Sequence changes in an antibody Fv against acylphosphatase

The target was acylphosphatase: MSLLDKLVRIAVSIIIIDLQYTRLTALEHSLAGWVMNTSHKTVVGQLQGKKASVRLMKKWLKETGSPKSRIDRCKFSNEKTISSLEFSTFTIRK

The starting Fv, numbered sequentially along each chain, was: VH: QVQLVQSGAEVKKPGASVKVSCKASGYTFEFYAIHWVRQAPGQRLEWMGDILPVLDKTGYNQKFKGRVTITRDTSASTAYMELSSLRSEDTAVYYCARDEPFRLVSWGQGTLVTVSS VL: DIVMTQSPLSLPVTPGEPASISCRSRQSLLDKYYGYLLAWYLQKPGQSPQLLIYKVSNRASGVPDRFSGSGSGTDFTLKISRVEAEDVGVYYCFQSFSGPQTFGGGTKLEIK

Co-folded model of the target and the binder:
């Protein structure tokens, strides 16, 4: 059994958020991954990094917008432990 | 390298249903919406609806509400469109297309559905 | 539904000459966050549609620079600076601003 910090991969879906602030915040938390717009006028992406950093980013994503819409604003799925990062930095996909 | 491969042509009678599959490869299926667009002979392209697989979130053209069901199987990287209560005017080529926000960049080969009595 | 009206319906062109296709929407396609959500597709004879232009003026990957798009508000234009034989087909404008997403009626480009 490993006691090392685990890397986590998670998918996100966010209703209306600034892609550039999201990217900068992810980088501030030392996360790799990406975000992009969807035709549903939402933002989707992946966050990868240490479990604690992913948790902080999830909190930021849920709380950055209006408190009234936090639950509907952000959804997380497909969280799993990974052995290595799949991305070298955090990008905006166009 | 992105490919969308659709199931083969179908001949149906009025009142039946049809389910067209769209198998995706070359990208991370769950993060990009799949749209369904049809084209009756000699007519314009007509948007039917879409699905964002990671959320199982669909949008439908109200013209088809109640007759169209769009689903996905993420483990198979496949989207489906089912059209029920078929009429002769549903005779068309049905396309799936992959969304890269606000643009349909990759299209399937099309599936001819013929509805005849 | 946002009605998209294209003109002309048929566009015969001599090879090497320019072509211009108009698309008009019944309401603005400007999304405050995402910009103008207008795209152009080409459907060549017997083929699936292919993306040419998105967000009014951005060429899709692999699309020759003889294709350009412009417009704002409700009035949009696709231009081909020098028509080639492989450009034959039906051109559709498409809005993704509001559901249901809708296509224009098409413009058939033909060689004279």
């Amino acid at each position: 059994m490993s006691l090392l910090d685990k890397l986590v991969r998670i998918a996100v879906s966010i209703i209306i958020i600034d892609l550039q602030y999201t990217r900068l915040t992810a980088l501030e938390h030392s996360l790799a991954g990406w975000v992009m717009n969807t035709s549903h006028k939402t933002v989707v992406g992946q966050l990868q990094g240490k479990k604690a950093s992913v948790r902080l980013m999830k909190k930021w994503l849920k709380e950055t917008g209006s408190p009234k819409s936090r639950i509907d604003r952000c959804k997380f799925s497909n969280e799993k432990t990974i052995s290595s990062l799949e991305f070298s930095t955090f990008t905006i996909r166009k | 390298q992105v490919q969308l491969v659709q199931s083969g042509a179908e001949v149906k009678k009025p009142g039946a249903s049809v389910k067209v599959s769209c198998k995706a490869s070359g990208y991370t299926f769950e993060f990009y919406a799949i749209h369904w667009v049809r084209q009756a002979p000699g007519q314009r392209l007509e948007w039917m609806g879409d699905i964002l697989p990671v959320l199982d979130k669909t949008g439908y053209n109200q013209k088809f509400k109640g007759r169209v069901t769009i689903t996905r199987d993420t483990s198979a990287s496949t989207a489906y469109m089912e059209l029920s209560s078929l009429r002769s005017e549903d005779t068309a080529v049905y396309y799936c297309a992959r969304d890269e926000p606000f643009r349909l960049v990759s299209w399937g080969q099309g599936t001819l559905v013929t509805v005849s009595s | 539904d946002i009605v998209m009206t294209q003109s002309p319906l048929s566009l015969p062109v001599t090879p090497g000459e320019p072509a211009s296709i108009s698309c008009r929407s019944r309401q603005s396609l400007l999304d405050k966050y995402y910009g103008y959500l207008l795209a152009w597709y080409l459907q060549k004879p017997g083929q699936s549609p292919q993306l040419l232009i998105y967000k009014v003026s951005n060429r899709a990957s692999g699309v020759p620079d003889r294709f350009s798009g412009s417009g704002s508000g409700t009035d949009f234009t696709l231009k081909i600076s020098r028509v080639e034989a492989e450009d034959v087909g039906v051109y559709y404008c498409f809005q993704s601003f509001s559901g249901p997403q809708t296509f224009g009626g098409g413009t058939k480009l033909e060689i004279k």

Nobody measured binding here, and all the structures and outcomes below were computed predictions.

The first variant combined VH D50H with VL F97N, and the predicted verdict was an impaired binder. In the starting design, VH D50 in CDR-H2 hydrogen bonded to target H40 and lay against it, while VL F97 in CDR-L3 bonded to target K41 through its backbone. The variant could not be placed reliably, so its contacts were unknown. Losing an acidic partner for the target histidine may have mattered. The starting design remained the template.

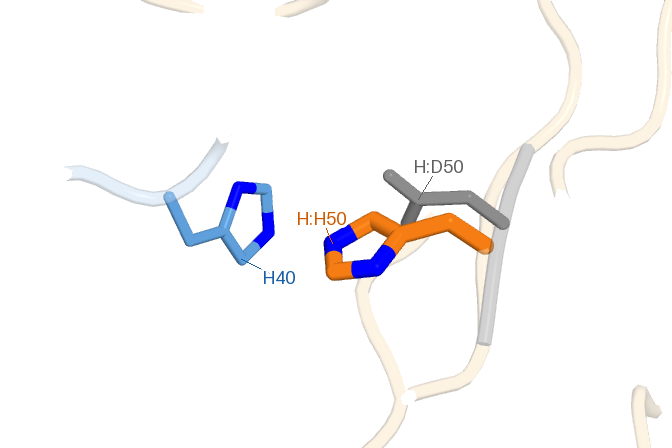
VH D50H beside target H40, with the old side chain gray, the new one orange and target residues blue. The close-ups each come from a single predicted structure, whose polar contacts are dashed; the text goes by what most predictions agree on, which may be fewer bonds.

Under VH V54I, VH G59H and VL S96W, the interface was predicted to become stronger. In CDR-H2, VH V54 had only grazed target S77, whereas isoleucine rested on target A11 and Q46 and made a backbone hydrogen bond to N78. VH H59 packed against and hydrogen bonded to target H40, which glycine had hardly reached. In CDR-L3, VL W96 met target S39, where serine had held no lasting contact. Each larger side chain seemed to fill unused space, though none could be credited alone. All three changes entered the template.

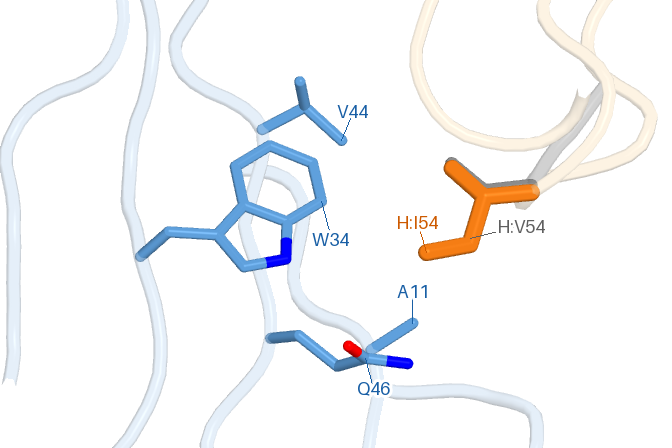
VH V54I near target A11, W34, V44 and Q46, with the earlier binder overlaid on the new pose.

Checked in silico, VH I54V with VH F102I looked like a major downgrade. The first change undid the isoleucine that had reached target A11 and Q46. The second took away a CDR-H3 ring that lay against target S39 and K41, at a residue whose backbone also bonded to S39. No dependable pose emerged, leaving it unclear how much the shorter valine or the missing ring had cost.

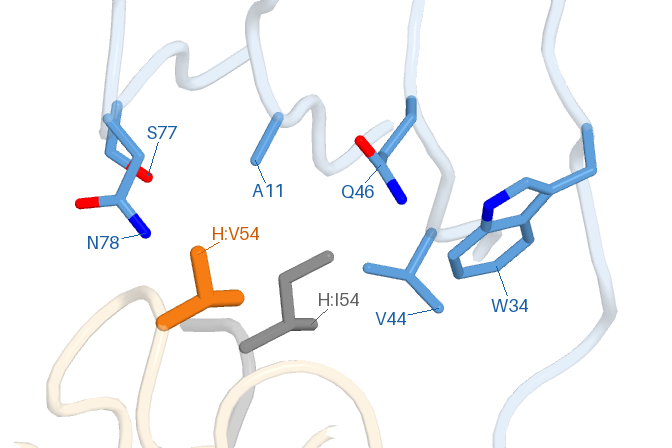
VH I54V with target A11, Q46, S77 and N78.

For VH F31T, VH H59T and VH F102Q, predicted binding deteriorated sharply relative to the template. VH F31 in CDR-H1 had leaned on target W34, F87 and R93, VH H59 had held target H40, and VH F102 had covered target S39 and K41. Replacing these rings with smaller polar groups plausibly removed packing across the site, but the variant's placement was too uncertain to confirm that.

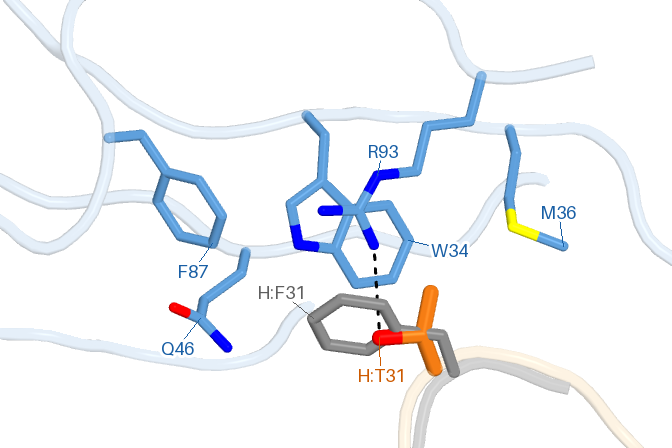
VH F31T with target W34, F87 and R93.

VH F31Y, VH L55H and VL D31E versus the template came out much weaker in the prediction. The binder shifted on the target. VH Y31 kept target W34, met A11 and hydrogen bonded to Q46, but no longer touched F87 or R93. In CDR-H2, VH L55 had spanned target S13 and V44, and histidine kept only S13. In CDR-L1, VL D31 had formed a salt bridge with target K41, which the longer glutamate scarcely reached. Keeping the charge was thus not enough to keep the bridge in this combination.

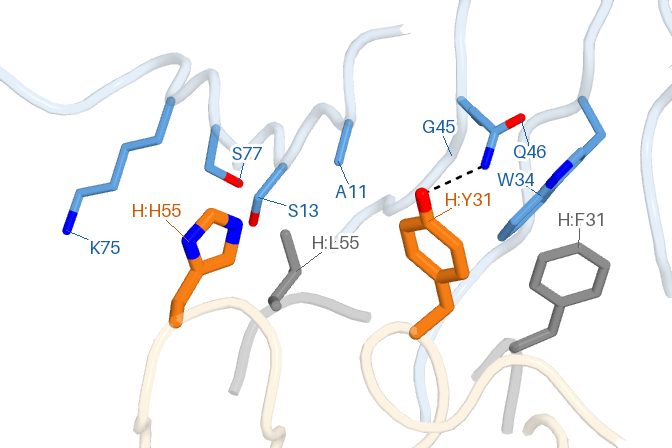
VH F31Y and VH L55H with target A11, S13, W34 and Q46.

The variant with VH L55F and VL F97M was compared with the template, and its modelled binding was judged better. VH F55 gave up target V44 but spread over A11, V12, S13, K75, F76 and S77, as a broad ring can on a strand surface. VL M97 kept the bond to target K41, which came from the backbone and needed no aromatic side chain. Elsewhere, VH Y32 gained a hydrogen bond to target R93, while VH W47 and VH L52 lost contacts. Either change could have supplied the benefit, and both were carried forward.

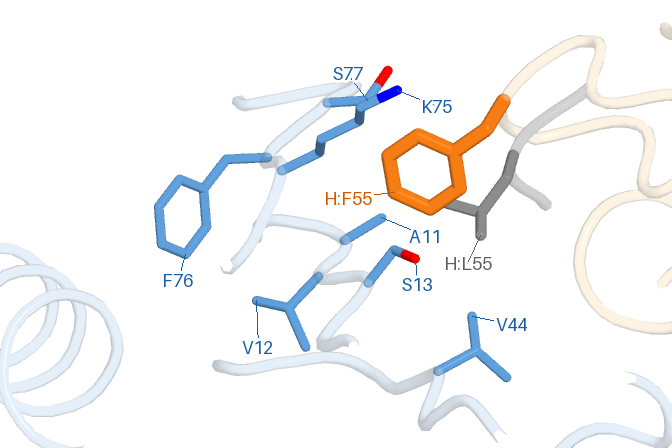
VH L55F with target A11, V12, S13, K75, F76 and S77.

For VH F31D with VH F55L, the computed verdict was an improved binder. VH F31 had been touching target A11, W34 and Q46. Aspartate stayed against W34 and added a salt bridge to target R93, a natural partner for an acid. Restoring VH L55 traded the broad ring contact for target S13 and V44, while framework VH W47 returned to target H40 and VH L52 to V44. The new charge pair was a likely contributor, although it was not tested alone. This became the template, with VL M97 retained.

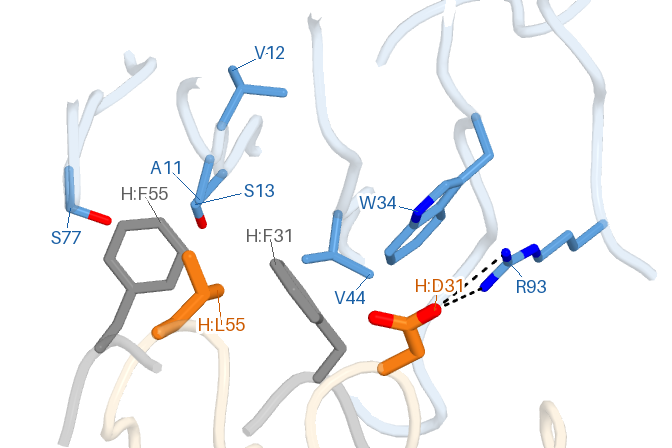
VH F55L and VH F31D with target S13, W34, V44 and R93.

Under VH D31N, VH D50F and VL Y33R, the interface was expected to become far weaker. VH N31 still touched target W34 but had no charge to pair with R93. VH F50 lay against target H40 without the hydrogen bond. VL R33 in CDR-L1 reached target I16, where tyrosine had made no stable contact, but that apparently could not offset the lost polar interactions. VL Y34 also exchanged its bond to the target K41 backbone for one to N37.

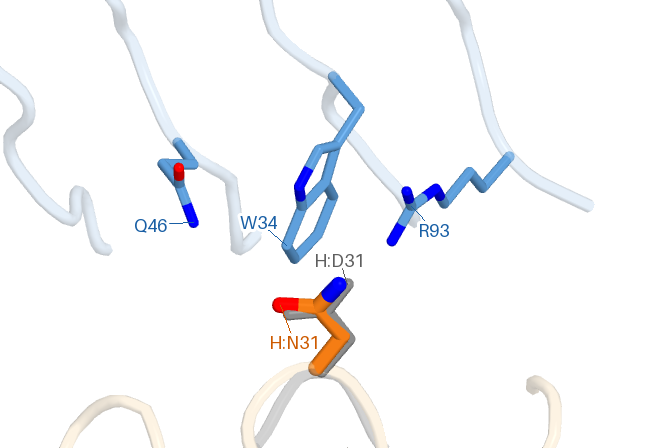
VH D31N with target W34, Q46 and R93.

In silico, VH D31W plus VL D31Q looked like a severe downgrade. Both aspartates had formed salt bridges, the VH one with target R93 and the VL one with target K41. Neither bulky tryptophan nor neutral glutamine could replace that charge. This was a reasonable explanation, but the variant gave no trustworthy pose to check it against.

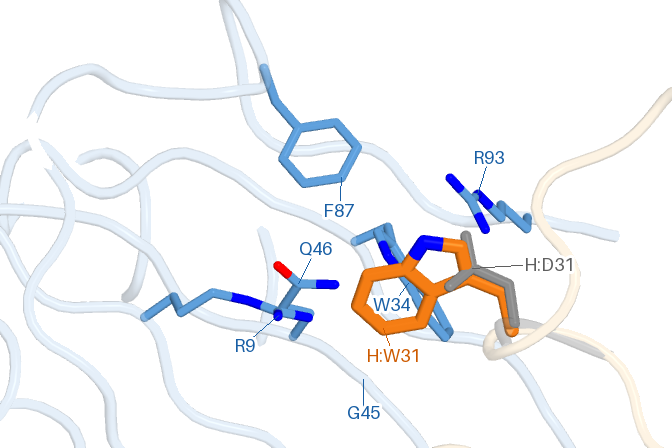
VH D31W near target W34, Q46 and R93, with the variant overlaid on the template's pose.

With VH P101V and VL Y34F, modelled binding fell far below that of the template. VH P101 in CDR-H3 had nestled against target M36, N37 and K94. VL Y34 in CDR-L1 had packed against target N37 and K41 and hydrogen bonded to the K41 backbone. The binder moved, and neither replacement kept a consistent contact. Proline's rigidity and tyrosine's hydroxyl may both have helped seat these loops.

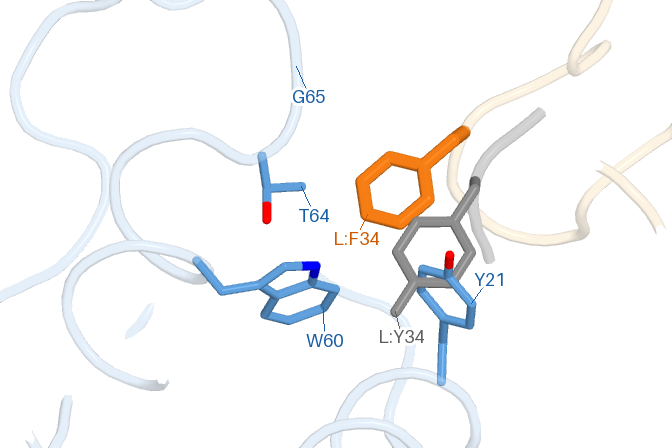
VL Y34F with target Y21, W60, T64 and G65, with the template overlaid on the variant's pose.

VH D50S and VL D31Y versus the template were predicted to bind much more weakly. VH S50 still hydrogen bonded to target H40 but no longer packed against it. VL Y31 touched target K41 without a salt bridge, and VL Y34 lost its bond to that lysine's backbone. Mere contact with these target residues seemed a poor substitute for what the aspartates provided.

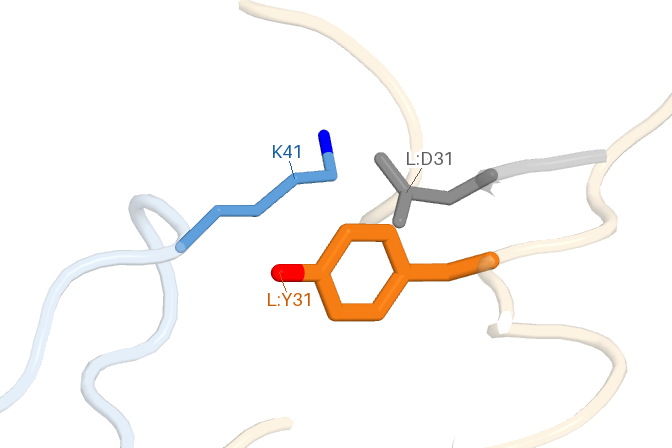
VL D31Y beside target K41.

The variant carrying VH D50Q and VL Y34R was set against the template, and its predicted binding was judged far worse. VH Q50 kept both the packing and the hydrogen bond at target H40. VL R34 kept the tyrosine's contacts and added a hydrogen bond to target N37. VH H59 did lose its bond to target H40, but the contacts hardly explained so large a drop. Placing a positive arginine beside target K41 may have contributed.

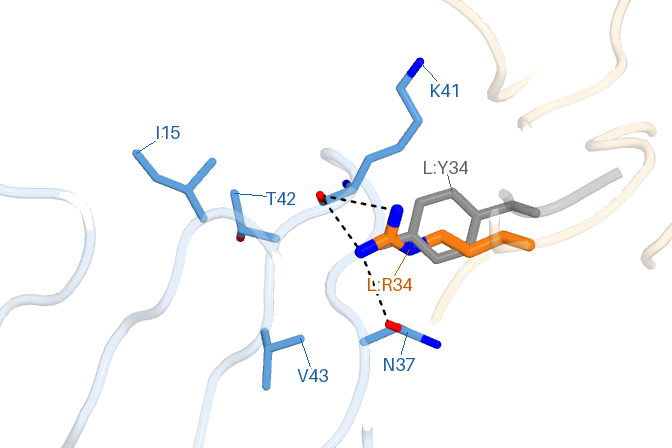
VL Y34R with target N37, K41 and T42.

For VL Y34W with VL W96Y, the modelled verdict was an impaired binder. VL W34 still lay against target N37 and K41, but hydrogen bonded to N37 instead of the K41 backbone. VL Y96 touched target S39, as tryptophan had. New contacts appeared nearby, including VL L37 against target K41, so a busier interface was not necessarily a better one. The lost bond to the backbone was one possible cause.

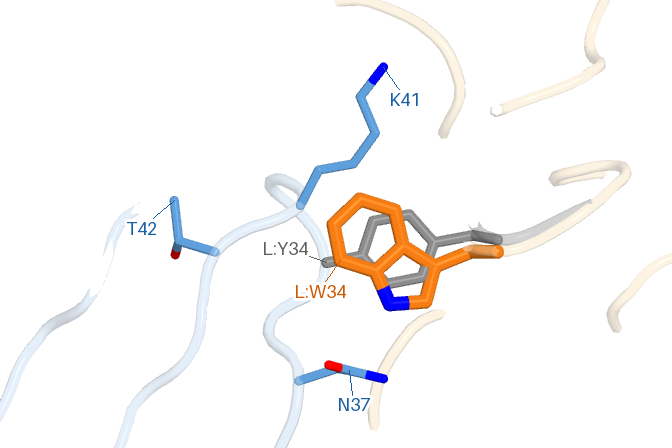
VL Y34W with target N37, K41 and T42.

Under VH D31L and VH R103W, the computed interface became much weaker. VH D31 had paired with target R93, and VH R103 in CDR-H3 had hydrogen bonded to the backbone of target K94. Hydrophobic replacements probably suited this charged end of the target poorly, although no reliable placement was found to show what they did.

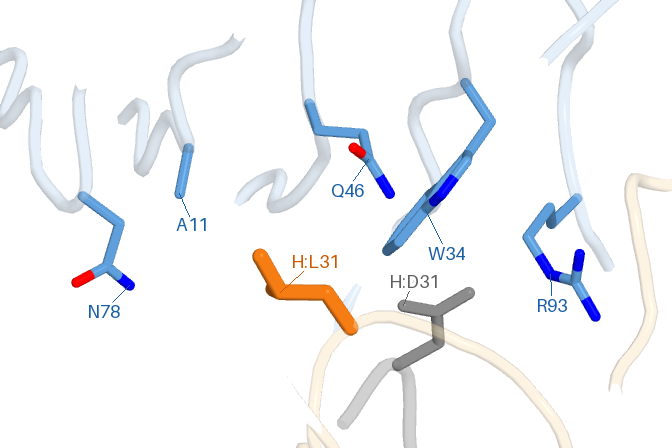
VH D31L with target W34, Q46 and R93.

Checked computationally, VH D99F with VH E100F looked like a large downgrade. In CDR-H3, VH D99 had hydrogen bonded to target S39, which VH E100 only brushed. The new rings found surfaces, VH F99 on target T38 and S39 and VH F100 on target R93 and K94. However, the binder shifted, and target S39 lost its bonds to both VH D99 and the VH F102 backbone. The added bulk appeared to disrupt a specific polar fit.

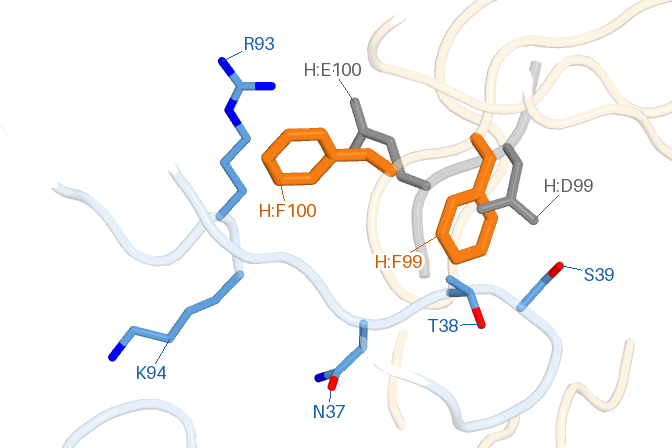
VH D99F and VH E100F with target T38, S39, R93 and K94.

For VH F102L and VL Y34A, expected binding deteriorated greatly relative to the template. VH L102 kept its backbone bond and packing at target S39 but lost K41. VL A34, lacking the tyrosine ring and hydroxyl, made no lasting contact, and VL D31 also stopped packing against target K41. This suggested that the aromatic rings had helped enclose the lysine's long side chain.

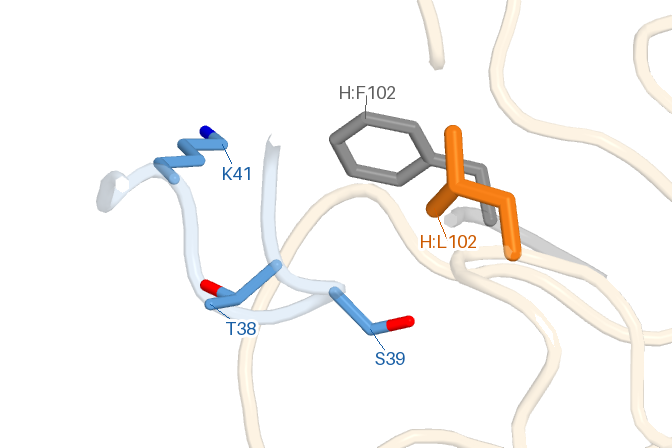
VH F102L with target T38, S39 and K41.

VH D31I and VH F102Y versus the template came out far weaker in the model. VH I31 touched target W34 and V44 but forfeited the R93 salt bridge. VH Y102 held target S39 yet lost K41, and VL Y34 lost its bond to the K41 backbone. Even an added hydroxyl may have disturbed this spot, though its effect could not be separated from the lost charge.

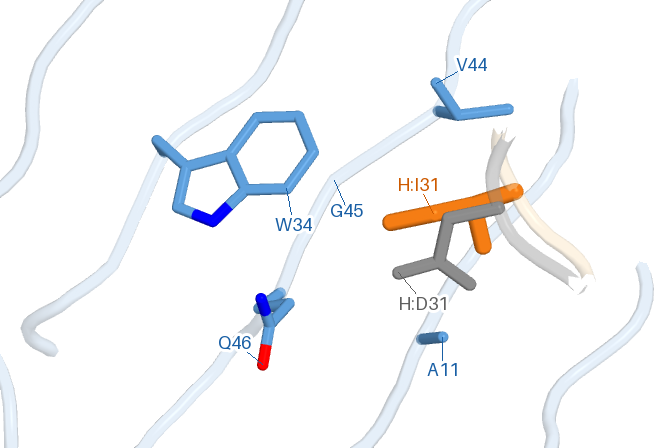
VH D31I near target A11, W34, V44 and Q46, with the template overlaid on the variant's pose.

The best design overall came from the seventh variant and was predicted to bind far better than the start. It carried VH F31D, VH V54I, VH G59H, VL S96W and VL F97M.

Its sequence was: VH: QVQLVQSGAEVKKPGASVKVSCKASGYTFEDYAIHWVRQAPGQRLEWMGDILPILDKTHYNQKFKGRVTITRDTSASTAYMELSSLRSEDTAVYYCARDEPFRLVSWGQGTLVTVSS VL: DIVMTQSPLSLPVTPGEPASISCRSRQSLLDKYYGYLLAWYLQKPGQSPQLLIYKVSNRASGVPDRFSGSGSGTDFTLKISRVEAEDVGVYYCFQWMSGPQTFGGGTKLEIK

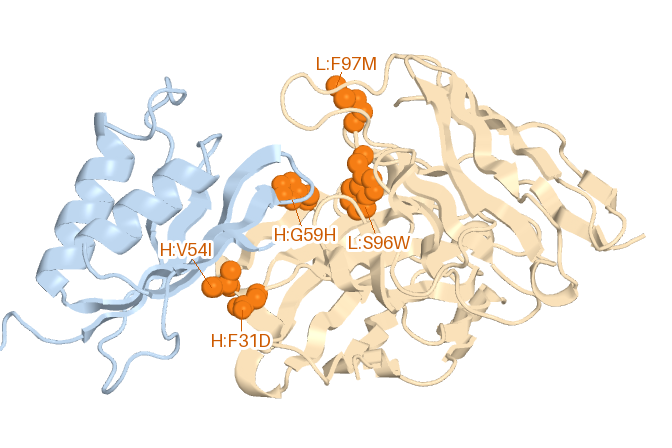
The whole final complex, with the target pale blue, the binder pale orange and side chains that differ from the start as orange spheres.

Taken together, the predictions favored a binder that closely surrounded target S39, H40 and K41. Target S39 was served by a hydrogen bonding aspartate at VH 99, phenylalanine at VH 102 and tryptophan at VL 96. Target H40 was best matched by aspartate at VH 50 and histidine at VH 59, and target K41 by aspartate at VL 31, tyrosine at VL 34 and the backbone of VL M97. Along the target's strands, the favored side chains were nonpolar: VH L52, I54 and L55 over target A11, S13 and V44, and VH P101 against target M36 and N37. Acids at VH 30 and VH 31 paired with target R9 and R93, while VH R103 held the target K94 backbone.

The predictions disfavored removing the contacting aspartates, replacing VH F102 or VL Y34 even with similar rings, and crowding CDR-H3 with more aromatics. Because every variant combined changes, these preferences were firmer for the combinations than for any single position.